Client: The target is a Streptomyces YCII-related domain-containing protein: MKYLVMIQGTQADYEAMRGEASANAPAWSEKDLQAMFAFMGAVNNDLSESGELVDGNGLAEPAQTRFVGAGKDGRPVITDGPYSETKELLAGYWVLDCESLDRVTEIAARVALCPVPEGTPDYPVIIRPILDSGGDV

The starting nanobody is: EVQLVESGGGLVKPGGSLRLSCAASGFTGSIFMDFWFRQAPGKEREFVSAIFDGGSTSYADSVKGRFTISRDNAKNSLYLQMNSLRAEDTAVYYCVTLIQDGVWFSMYWGQGTLVTVSS

Folding the sequences together gives this model.
């Protein structure tokens, strides 16, 4: 069964990774960046080797977000960033093909242990089952 | 294979200027952010400057007002304009690029280019 596994972040979290400390997010060092990417690389390699990894990407900073709504006259209403520095948005995701919810929960628990600088806000890893189209039995 | 090629280092007198370049190749994804780090002899590597894919920049306090980071996205090239150079700017300068090349971002390092500021 496929699952969408999501991590959250804020504009302030992204700016901290670029070296800009804030009240809610300490600036990241070179060692902090290396540690985080080494950990995530190991997770991704393990998921690829087990055949569970379908897709996964990190996303651009929230300030690059575009909102598109329906206009009353049939024209789209478009709103571009910037976003509030503290508003949580999707920062990255995986699509995983796992045998059970228990298995994907183990993977998400590992992701939640990703090393970050002390004082970095902690957000839960979110799992949502993807509805099966009935392709493979 | 991802390759980062640094250039523009050399010997310069105090008060002089240099422009460092870093060309990235061998990937099909997008560059997320770039850094310059430097390492002086016998010291730990330190942050110099960063640029985000949206164009926002940051600088270490020791280089603010003297160094300018920039990027040419069409050429996948990162630059560091270094003005009013001082003896303490002597170091090997490294470019670092976070590239989405495969699943999630990966961190890549150049081999470094030497900058020597001496009378």
């Amino acid at each position: 069964m496929k699952y969408l596994v999501m991590i959250q972040g804020t504009q302030a979290d992204y700016e901290a990774m670029r070296g800009e400390a804030s009240a809610n997010a300490p600036a990241w060092s070179e060692k902090d960046l290396q540690a985080m990417f080494a950990f995530m690389g190991a997770v991704n390699n393990d998921l690829s080797e087990s055949g569970e990894l379908v897709d996964g990407n990190g996303l651009a900073e929230p300030a690059q977000t575009r909102f598109v709504g329906a206009g009353k006259d049939g024209r789209p209403v478009i709103t571009d960033g910037p976003y509030s520095e503290t508003k949580e948005l999707l920062a990255g995701y995986w699509v995983l093909d796992c045998e059970s919810l228990d298995r994907v929960t183990e993977i998400a628990a590992r992701v939640a242990l990703c090393p970050v600088p002390e004082g970095t806000p902690d957000y839960p890893v979110i799992i949502r089952p993807i509805l099966d189209s009935g392709g493979d039995v | 294979e991802v390759q980062l090629v640094e250039s523009g280092g050399g010997l310069v007198k105090p008060g002089g200027s240099l422009r460092l370049s870093c060309a990235a190749s061998g990937f099909t994804g997008s560059i997320f952010m770039d850094f310059w780090f430097r390492q002086a002899p016998g010291k730990e590597r330190e942050f110099v400057s960063a640029i985000f894919d949206g164009g926002s920049t940051s600088y270490a306090d020791s280089v603010k007002g003297r160094f300018t980071i920039s990027r040419d996205n069409a050429k996948n090239s990162l630059y560091l304009q270094m003005n009013s150079l001082r003896a303490e700017d002597t170091a090997v300068y490294y470019c670092v690029t976070l590239i989405q090349d495969g699943v999630w971002f990966s961190m890549y390092w150049g081999q470094g280019t030497l900058v020597t500021v001496s009378s």

How does it sit, numbering each chain sequentially?

Consultant: CDR1 and CDR2 gather around target Y14, M17 and R18. In CDR3, L98, F105 and M107 cover target F37, while W104 lies against the strands around target G56 and Y93. All structures and outcomes here are computed, with no experimental testing.

Client: What does T57E+M107K do?

Consultant: It is expected to hurt badly. Binder T57 originally makes a backbone hydrogen bond to target R18, and M107 touches target L33, Q34 and F37. Lysine may suit that largely hydrophobic patch poorly, but the mutant has no reliable pose to inspect.

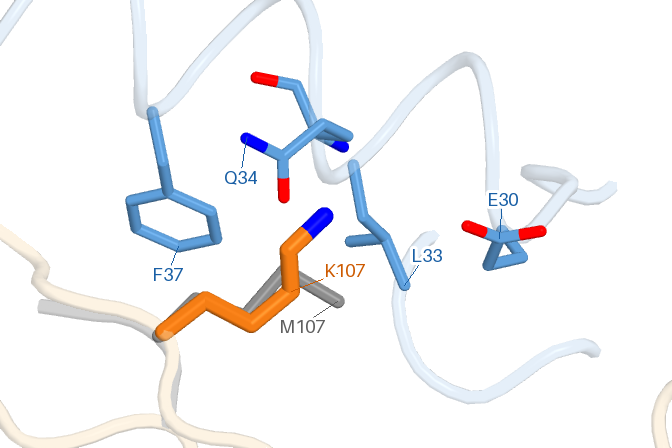
M107K laid onto the starting pose near target L33, Q34 and F37, with the old side chain gray, the new orange and target residues blue. In every panel, a dashed line is a polar contact in that particular model; only those that persist from model to model count as bonds in the text.

Client: And F52K+V103Q?

Consultant: This is a far poorer predicted binder, with no dependable placement. Binder F52 starts against target Y14, R18 and E61, and V103 against target N44, L53 and G56. Making both polar plausibly costs nonpolar packing.

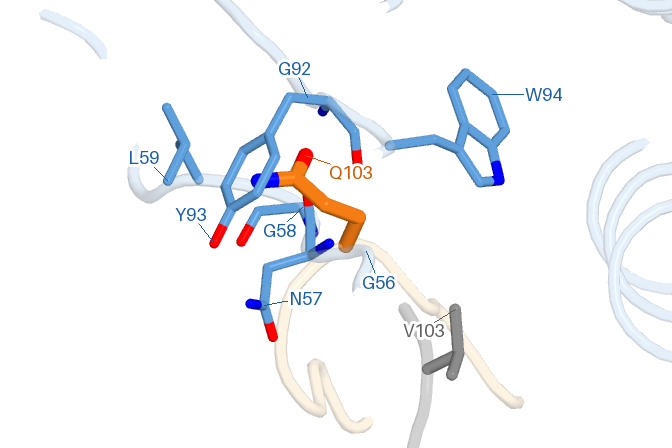
V103Q superimposed on the starting pose near target G56, N57, Y93 and W94.

Client: What about T57S+W104F?

Consultant: The modelled interface improves, and this becomes the working design. Serine keeps the backbone bond to target R18. Phenylalanine gives up tryptophan's extensive strand contacts and rests on helical target N44 and N45, while binder S56 gains hydrogen bonds to target R18 and E61. The smaller ring may let the loops settle better, though neither mutation is isolated.

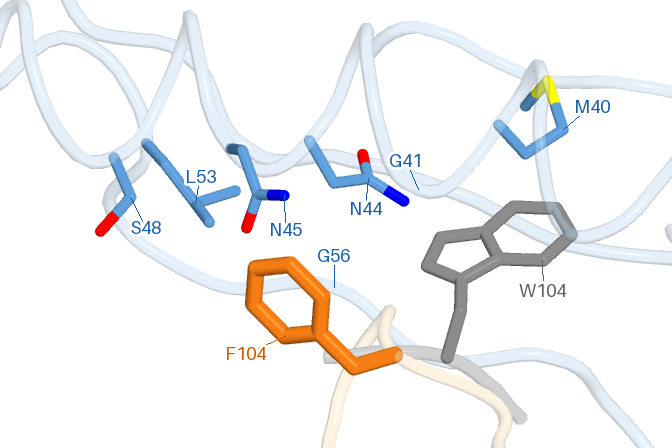
W104F beside target M40, N44, N45 and G56.

Client: How does G55E+S58D fare?

Consultant: The predicted effect is strongly negative, and no convincing pose emerges. Binder G55 had grazed target E61 and Q64, while S58 bonded to target R18 and touched E20. The added acids may be repelled by those glutamates.

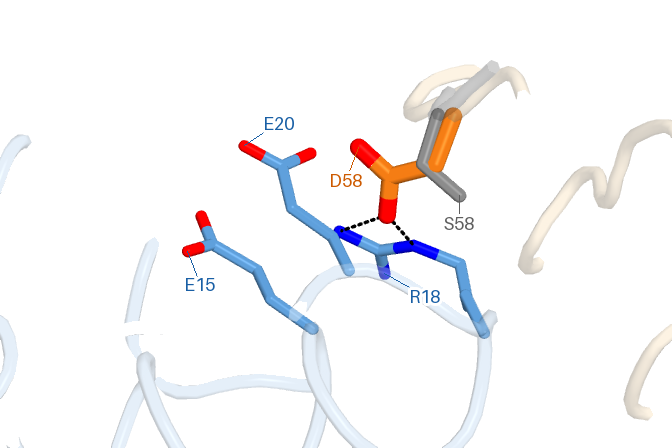
S58D near target E15, R18 and E20.

Client: And F52S+L98I?

Consultant: This pair is expected to help, and both mutations join the working design. Serine loses the ring's contact with target Y14 but stays against R18 and hydrogen-bonds to E61. Isoleucine, like leucine, meets target F37. A small hydroxyl may suit the charged surroundings, although other CDR2 hydrogen bonds disappear and either mutation could be responsible.

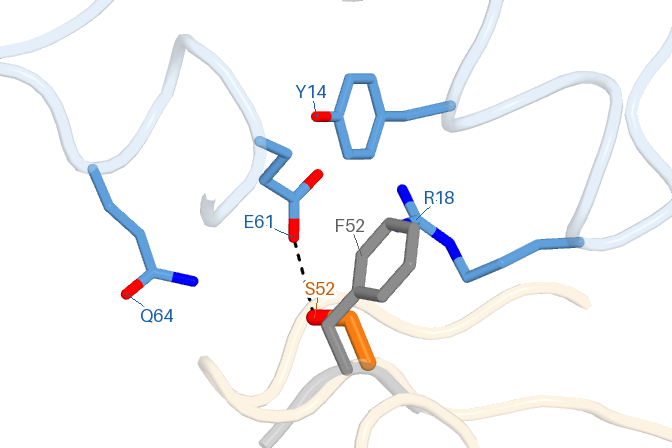
F52S among target Y14, R18, E61 and Q64.

Client: What happens with F35W+M107Y?

Consultant: The modelled interface deteriorates sharply. Binder position 35 keeps target L33 but loses R18, while tyrosine extends position 107's reach from target L33 to Q34 and F37. The framework also loses its salt bridge to target E30 and its packing on R18, suggesting that the added bulk displaces it.

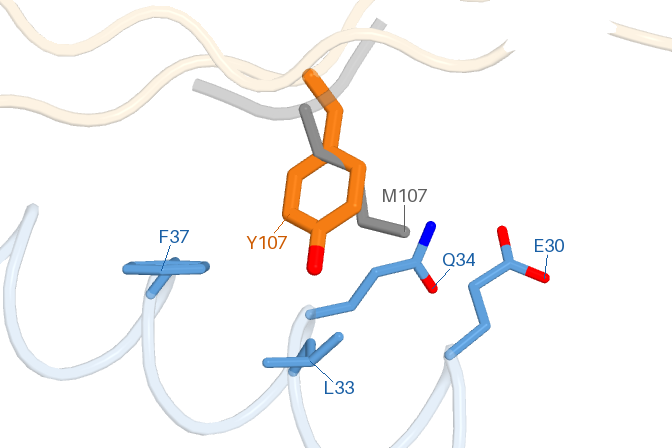
M107Y alongside target E30, L33, Q34 and F37.

Client: What of A50W+G102H?

Consultant: That mutant is expected to be a much weaker binder. Tryptophan touches target R18 as alanine does, and histidine, like glycine, only skims the strand around target G56. Binder S58 loses its hold on target R18 and E20, possibly through crowding, despite new CDR3 contacts.

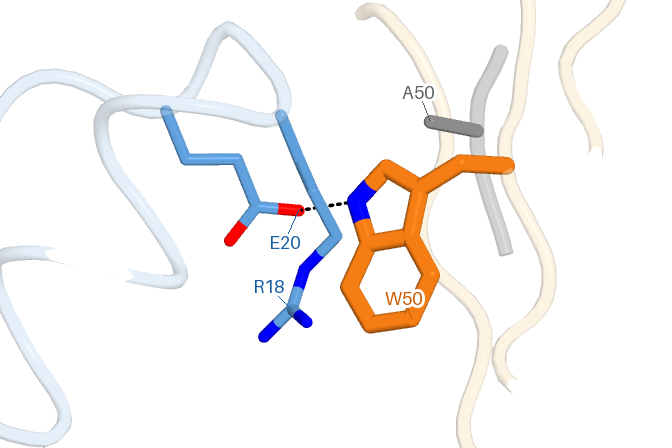
A50W next to target R18 and E20.

Client: How about F32K+F104Y?

Consultant: It is expected to hurt considerably. Tyrosine retains packing on target N44 and N45 and adds hydrogen bonds to both. Lysine, however, finds no stable partner where binder F32 covered target Y14 and M17, which may be the larger cost.

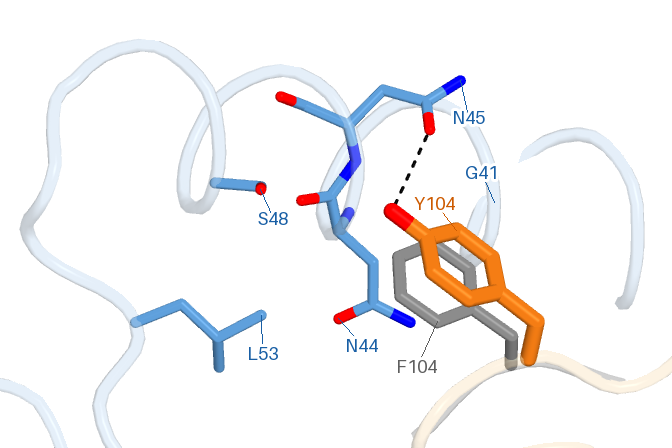
F104Y beside target G41, N44 and N45.

Client: And M33F+Q100Y?

Consultant: It is a much poorer predicted binder. Position 33 still meets target M17 and R18, and tyrosine keeps the bond to target G58 while adding one to N57. Binder V103 slips off target G56, but the contacts hardly explain so large a drop.

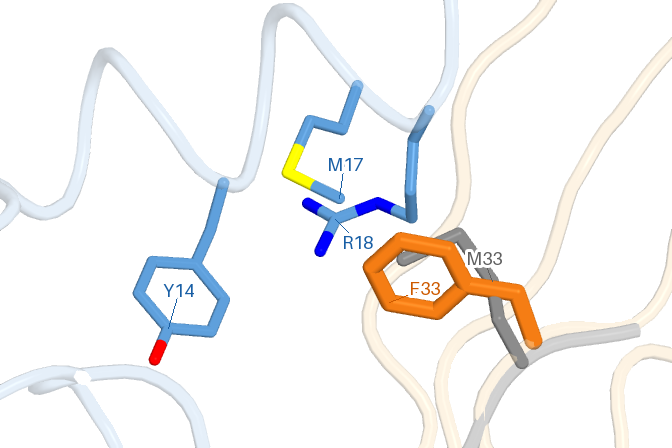
M33F with target Y14, M17 and R18.

Client: What does F104Q+M107V do?

Consultant: Its predicted effect is very negative. Glutamine replaces ring packing on target N44 and N45 with a hydrogen bond to N45, and valine touches target F37 where methionine reached L33. The new contacts apparently compensate poorly.

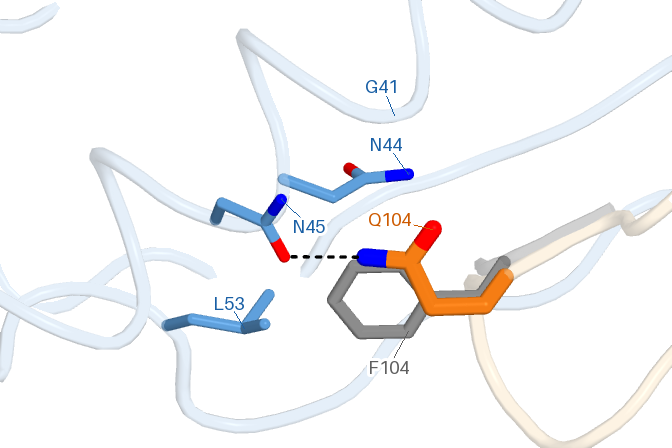
F104Q near target G41, N44 and N45.

Client: And V103F+F104R?

Consultant: The modelled interface deteriorates greatly. Binder F103 spreads beyond valine's reach, onto target N57, G58, G92 and W94, but arginine only brushes target N44 and N45. Losing ring packing on that helix again looks costly, though the bulkier 103 may contribute.

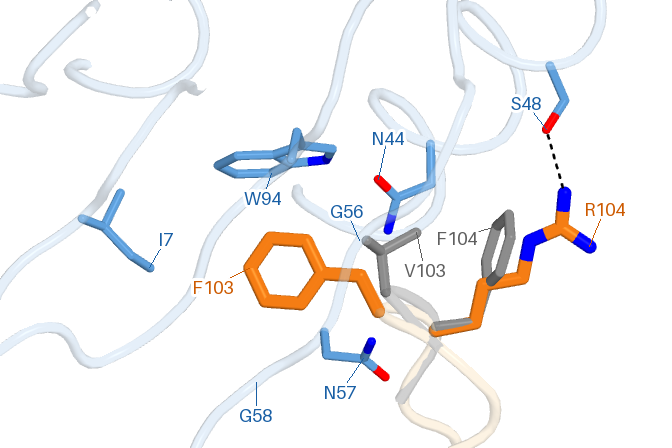
V103F+F104R among target N44, S48, G56 and W94.

Client: What about F32W+S56G?

Consultant: Predicted binding is essentially unchanged, so the working design stays. Position 32 keeps target M17 and trades Y14 for F37. Glycine makes a backbone bond to target R18, which serine scarcely touched. Nearby gains in hydrogen bonding may offset lost packing on that arginine.

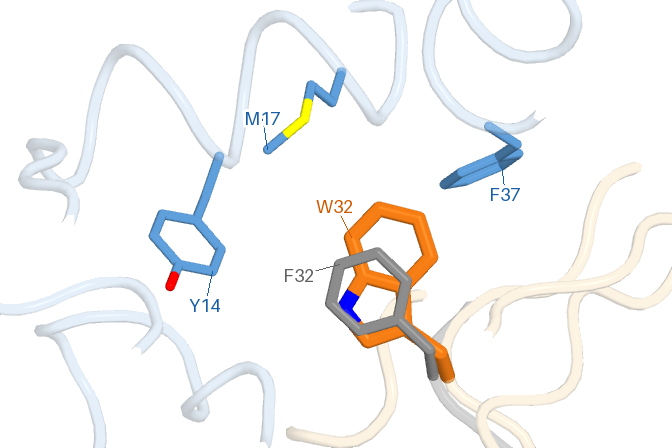
F32W with target Y14, M17 and F37.

Client: How does A50Y+F105W compare?

Consultant: It is expected to be a far weaker binder, and cannot be placed reliably. In the working design, A50 sits against target R18 and F105 against target F37. Either site may lack room for the larger replacement.

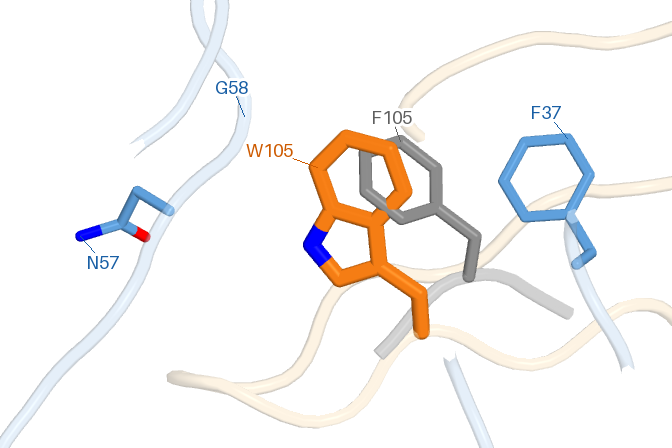
F105W near target F37, N57 and G58.

Client: And S52Q+I98W?

Consultant: These mutations are expected to hurt substantially. Glutamine hydrogen-bonds to target R18 instead of E61, and tryptophan reaches past target F37 to M17 and M36. Contacts also grow elsewhere, so they offer no clear explanation.

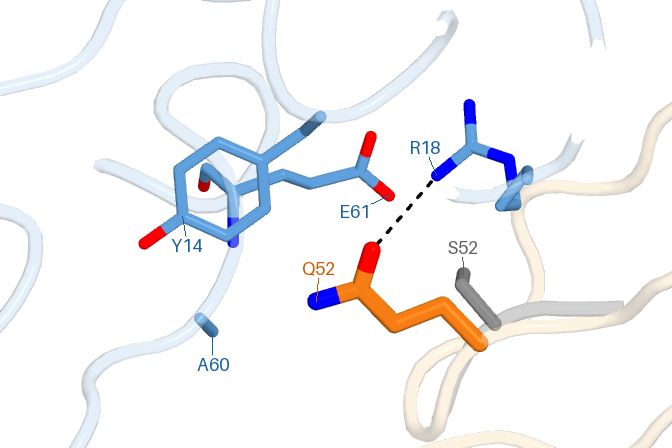
S52Q among target Y14, R18, A60 and E61.

Client: What happens with I98Y+V103N?

Consultant: The result is a far poorer predicted binder. Tyrosine touches target L33 as well as F37. Asparagine keeps valine's backbone bond to target N44 but exchanges packing on N44 and G56 for L53. Binder F104 loses target N44 and binder M107 loses target L33, suggesting a disturbed CDR3.

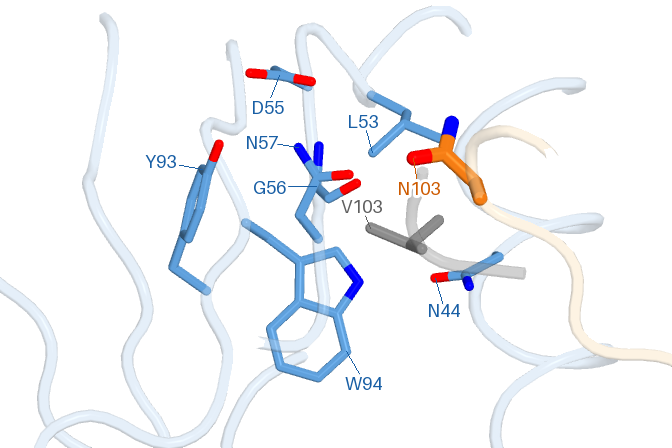
V103N beside target N44, L53 and G56.

Client: And I98Y+F105N?

Consultant: The predicted effect is negative. Both positions still touch target F37, and tyrosine again reaches target L33 as binder M107 loses it. Binder F32 and M33 gain contact with target F37, perhaps partly making up for the missing ring at 105.

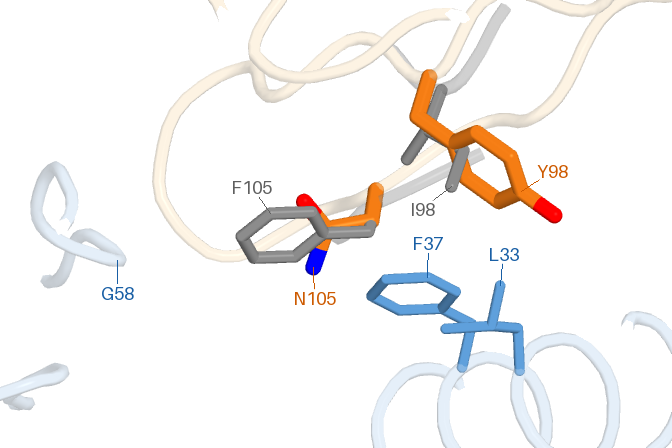
I98Y+F105N near target L33, F37 and G58.

Client: Which design comes out best overall?

Consultant: The one carrying F52S+T57S+L98I+W104F, which has a confidently modelled interface and is expected to be a much stronger binder than the start: EVQLVESGGGLVKPGGSLRLSCAASGFTGSIFMDFWFRQAPGKEREFVSAISDGGSSSYADSVKGRFTISRDNAKNSLYLQMNSLRAEDTAVYYCVTIIQDGVFFSMYWGQGTLVTVSS

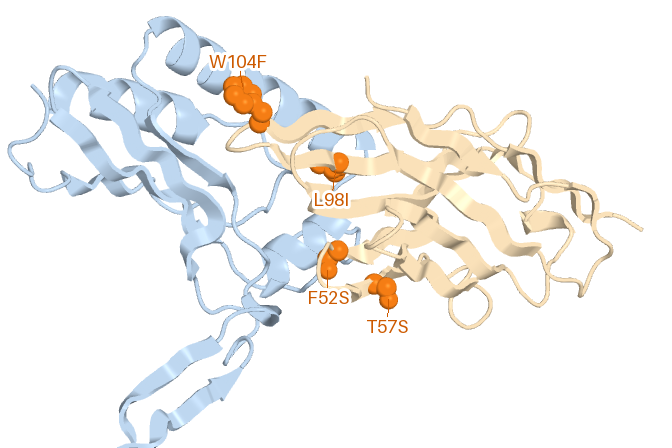
The whole final complex, target pale blue and binder pale orange, with side chains that differ from the start as orange spheres.

Client: So what does this target want from a binder?

Consultant: The predictions favor hydrophobic cover for its helices: an aromatic at binder 32 and methionine at 33 against target M17, binder F35 and M107 on target L33, and binder I98 and F105 on target F37. Around target N44 and N45, they favor valine at binder 103 and phenylalanine at 104.

Near target R18, E20 and E61, they favor small, neutral residues such as binder A50, S52 and S58, with the serines supplying hydrogen bonds. Binder Q100 bonds to target G58, and framework R45 pairs with target E30.

Because mutations come in pairs, individual preferences remain inferences. The patterns to avoid are charges replacing hydrophobic contacts, added acids near target glutamates, polar residues at binder 103, and large rings at binder 50 or 98. Extra contacts alone do not make a better predicted binder.